The starting design is a 93-residue helical minibinder set against the KTSC domain-containing protein from Chatterjeevirus. The structures and outcomes here are all computed, and none of these binders has been made or measured.

Target sequence: MRDIIHSLEAEVWYNHFDITYRVRLFDNRTGEEYFFKYPVFSLKTSEDAMDKAYQDLASQWGTIL

Starting design: PSKLDLVFEAMITLVEILENDDLIRAEIYGDRGEALHRLHQVAKDDSASPADRERAINSMLQFAKDVLPRVERHFSGADVRRFRRLVEAALAQ

The binder's first helix lays F8, M11, I12 and V15 around target F41, joined by M60 from helix 4. Helix 2 brings R25 and Y29 up to the target loop containing D18. Helix 3 runs from target Y14 to target K44, with its own H37 and H40 making hydrogen bonds along the way. Salt bridges link binder E19 to target K37 and binder D46 to target K44.

The first design carries K44M, in the binder's helix 3, and gives a predicted gain. Both side chains lie against target K44, so the likely benefit is keeping that contact without putting two positive charges together. Binder L36 loses touch with target I19, but the design still becomes the incumbent, the best so far and the base for the next mutation.

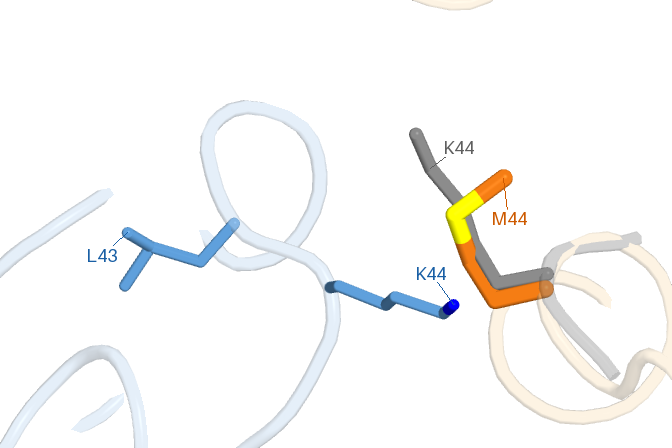
Binder K44M beside target L43 and K44, with the old side chain in gray, the new one in orange and target residues in blue. Throughout, dashed lines are the polar contacts of just the one model drawn; a bond that most other predictions lack is treated as absent in the text.

Adding F8L in helix 1 improves predicted binding by a large margin. In the incumbent, the phenylalanine only grazes target F41, whereas leucine settles against it, and binder L36 regains target I19. The smaller, branched side chain seems to fit better beside the target's ring. L8 is carried forward.

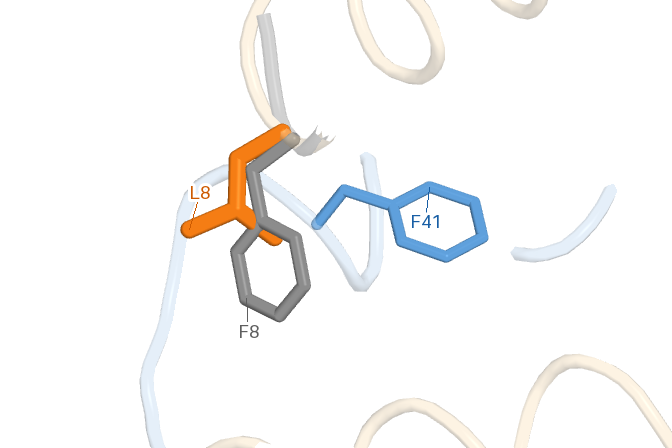
Binder F8L next to target F41.

With E34D in helix 3, predicted binding is essentially unchanged. Glutamate rests against target H16, while the shorter aspartate just brushes target Y14 and H16. That contact apparently contributes little, and the incumbent stays.

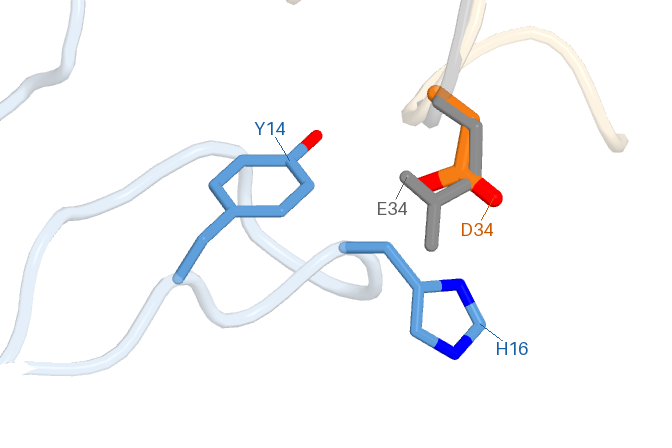
Binder E34D with target Y14 and H16.

V15R, in helix 1, brings a large predicted loss. Valine sits against target P39 and F41. Arginine keeps P39, reaches target T20 and hydrogen-bonds to the backbone of target D18, but it leaves F41 and puts a positive charge near target K37. Binder H37 also loses target V40. The new hydrogen bond probably cannot pay for the repulsion and the lost hydrophobic contact.

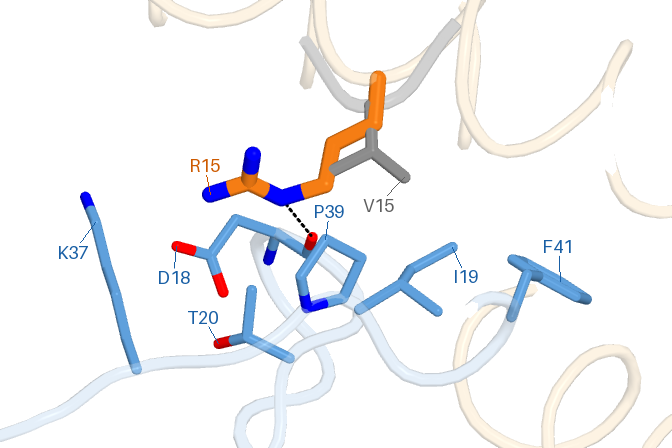
Binder V15R among target D18, T20, K37, P39 and F41.

Predicted binding is reduced by R25H in helix 2. Arginine lies along target D18 and hydrogen-bonds to the backbone of target F17. Histidine touches both residues but makes no such bond, which suggests that arginine's long reach to the backbone matters.

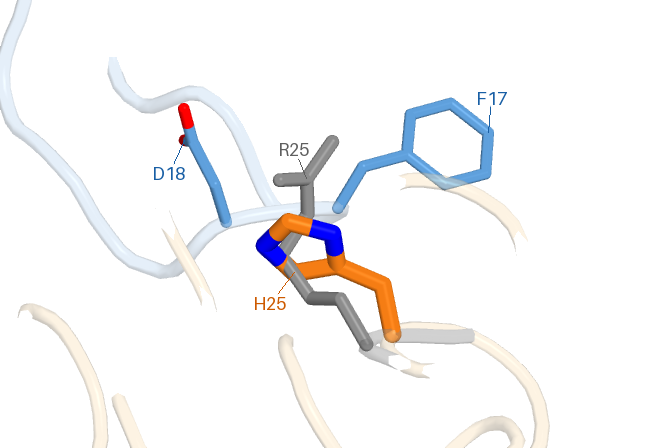
Binder R25H beside target F17 and D18.

The next design combines V15I, Y29R and H37S, and predicted binding falls sharply. In the incumbent, V15 meets target P39 and F41, Y29 covers target D18 and I19, and H37 contacts target Y14 and V40 while hydrogen-bonding to target Y21. The mutant cannot be placed reliably on the target, so there are no new contacts to read, and no single mutation can be blamed.

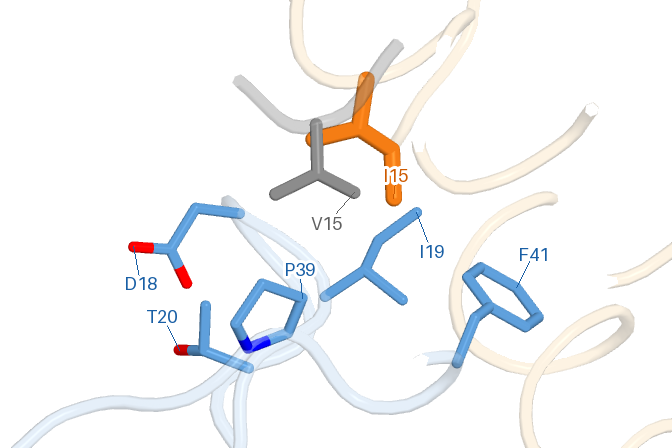
Binder V15I with target D18, I19, T20, P39 and F41.

Y29R, E34D and M60Y together also produce a large predicted loss. The original residues touch target D18 and I19, H16, and F41 respectively, and again the mutant's position on the target is uncertain. E34D is neutral alone, so suspicion falls on the other two mutations, though this design cannot separate them.

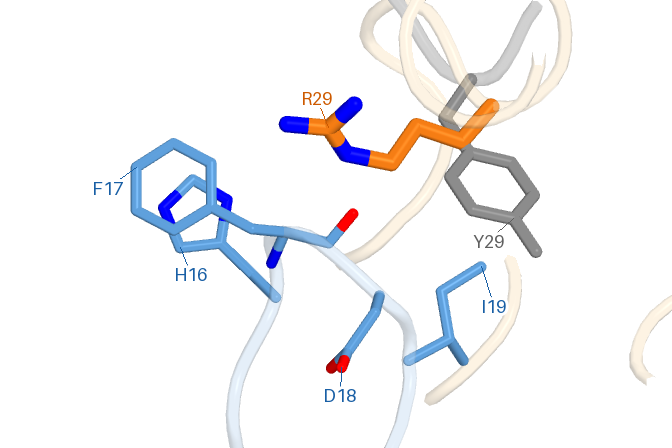
Binder Y29R near target H16, F17, D18 and I19.

M44D lowers predicted binding. An acid facing target K44 looks attractive on paper, but the aspartate touches that lysine without forming a salt bridge. Meanwhile binder D46 loses its bridge to the lysine and binder H40 loses contact with it. Extra contact between binder E19 and target K37 does not appear to compensate, and methionine stays.

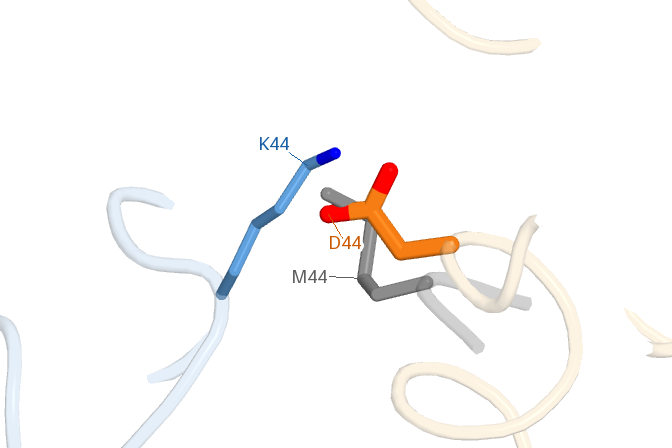
Binder M44D facing target K44.

Y29K, in helix 2, comes with a large predicted loss. The tyrosine lies across target D18 and I19, while lysine leaves both and only skims target F17. A flexible, charged chain is probably a poor substitute for a broad ring here, even with an acidic target residue nearby.

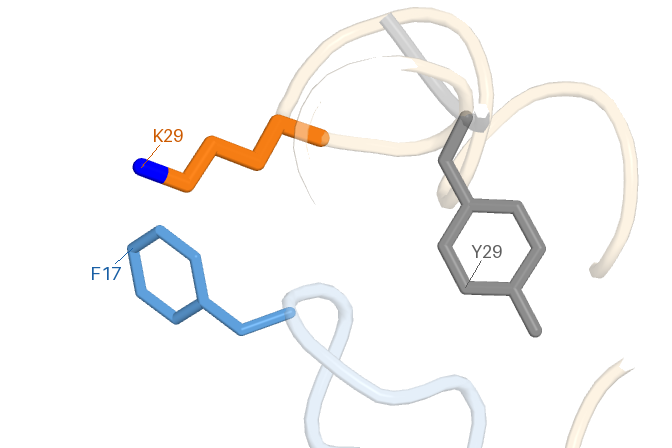
Binder Y29K near target F17, with the old binder laid onto the new pose.

E34I leaves predicted binding about level. Isoleucine rests against target H16 as glutamate does. With both acids and a hydrophobic side chain faring alike, this position seems tolerant, and the incumbent is retained.

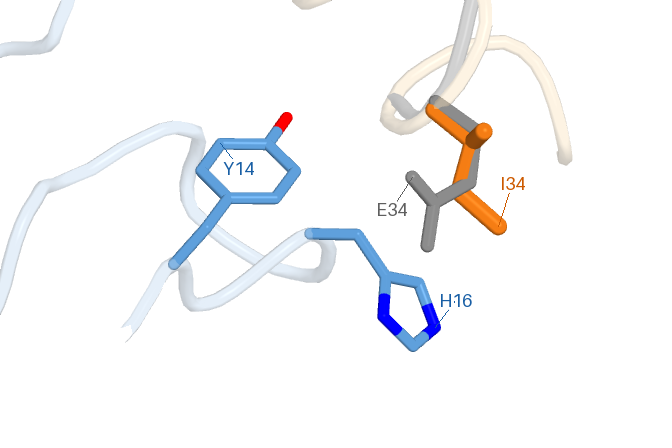
Binder E34I beside target Y14 and H16.

Combining E19D, G33P and E34D yields a predicted gain. Proline, in helix 3, keeps glycine's backbone hydrogen bond to target Y14 and adds contact with target H16 and I19. Binder D19 preserves the salt bridge to target K37, although it sits near the like charge of target D18. Binder D34 only brushes target Y14 and H16, and binder R25 gains side-chain contact with target F17. Proline filling an empty space is a plausible explanation, but no design isolates it. All three mutations pass into the new incumbent.

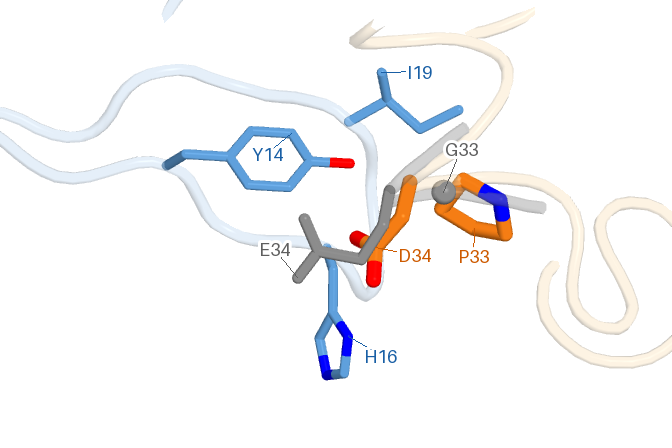
Binder G33P and E34D with target Y14, H16 and I19.

On this background, R25V reduces predicted binding. Valine still touches target F17 but gives up the hydrogen bond to its backbone and the contact with target D18. As with histidine, simply touching this loop seems to be worth less than bonding to it.

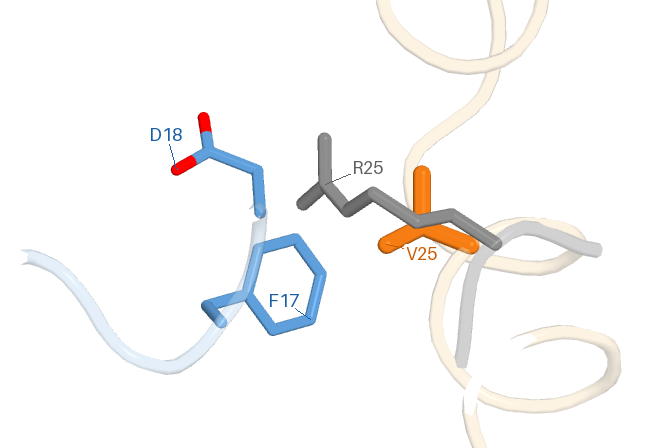
Binder R25V next to target F17 and D18.

H40T, in helix 3, is a predicted loss. Histidine nestles against target V40 and F41 and hydrogen-bonds to the backbone of target L43. Threonine retains only F41, presumably because it is too short to span the site. Binder M44 picks up contact with target L43, without making up the difference.

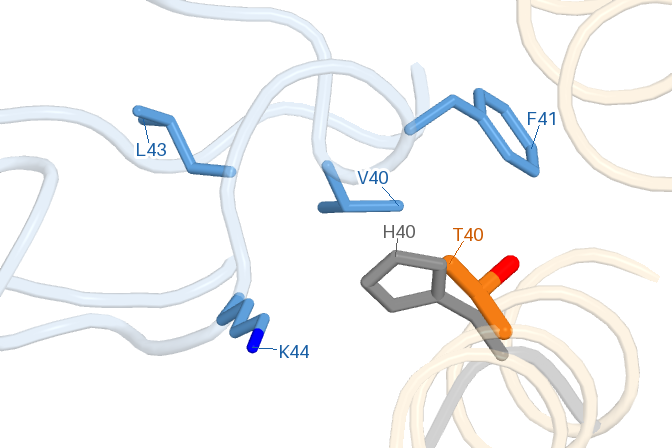
Binder H40T among target V40, F41, L43 and K44.

Predicted binding drops steeply with Y29V. Valine holds on to target I19 but not D18, and the changes spread: binder L8 loses target F41, and binder L36 loses target I19. The tyrosine may therefore help seat the whole binder, a job that a small hydrophobic residue does not seem able to do.

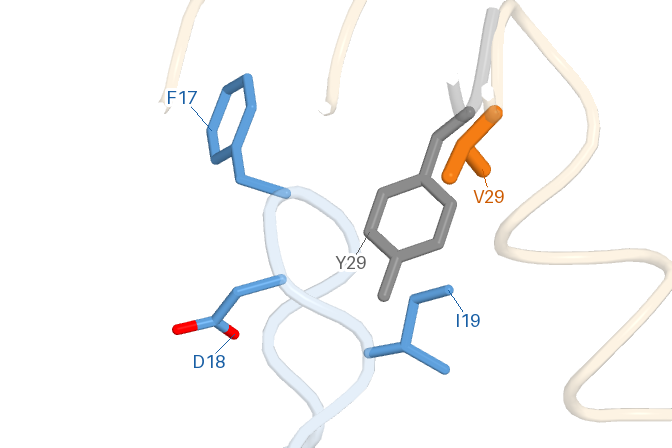
Binder Y29V beside target F17, D18 and I19.

P33I results in a predicted loss. Isoleucine keeps the contacts with target H16 and I19 and adds target F17, while binder D34 gains a hydrogen bond to target H16. What disappears is the backbone hydrogen bond to target Y14, which both glycine and proline make. That bond, or the backbone shape that allows it, may matter more than the added contact.

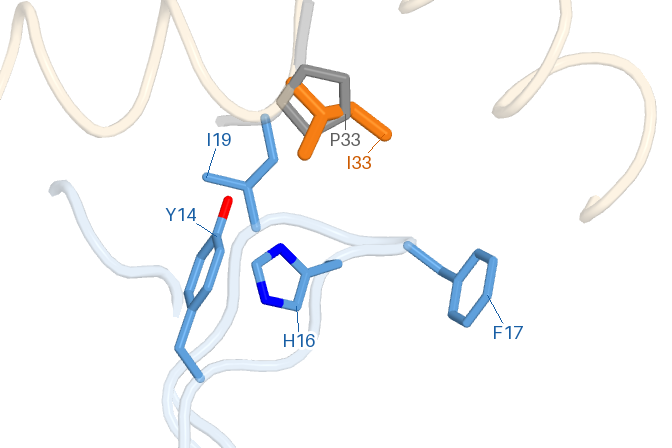
Binder P33I with target Y14, H16, F17 and I19.

A design with Y29H, M44Q and M60I shows greatly reduced predicted binding. H29 keeps target I19 but loses target D18, while Q44 and I60 still meet target K44 and F41 respectively. Elsewhere, binder L36 comes away from target I19 and binder D46 loses its salt bridge to target K44. The result fits the other replacements of Y29, although any of the three mutations could contribute.

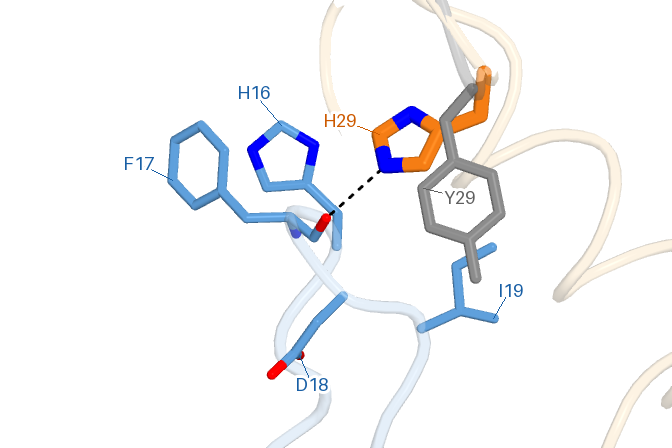
Binder Y29H near target H16, F17, D18 and I19.

The best design overall carries F8L, E19D, G33P, E34D and K44M. Its predicted binding is greatly improved over the start, and its interface is modelled with confidence.

Final design: PSKLDLVLEAMITLVEILDNDDLIRAEIYGDRPDALHRLHQVAMDDSASPADRERAINSMLQFAKDVLPRVERHFSGADVRRFRRLVEAALAQ

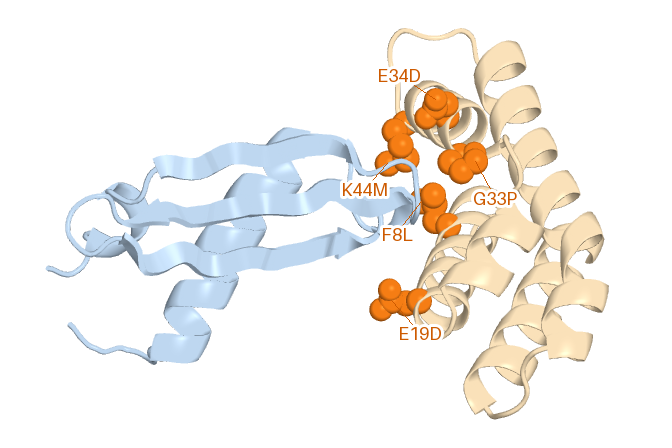
The whole final complex, with the target in pale blue, the binder in pale orange and the side chains that differ from the start as orange spheres.

Against this target, the predictions favor a hydrophobic cradle for target F41, built from binder L8, M11, I12, V15 and M60, with leucine preferred to phenylalanine at position 8. They also favor tyrosine at binder position 29, over target D18 and I19: every design that replaces it suffers a large predicted loss.

Around those anchors, the preferred residues keep their hydrogen bonds. Binder R25 and H40 reach the target backbone at F17 and L43, and the backbone of binder P33 bonds to target Y14. Binder H37 bonds to target Y21, though it is never varied alone. The target's lysines, K37 and K44, pair with acids at binder positions 19 and 46, while binder position 44 does better with methionine than with lysine or aspartate. Binder position 34 has room to vary. The changes to avoid, as far as the predictions go, are arginine at binder position 15, a substitute for Y29, and any swap at binder positions 25, 33 or 40 that keeps a contact but gives up the hydrogen bond.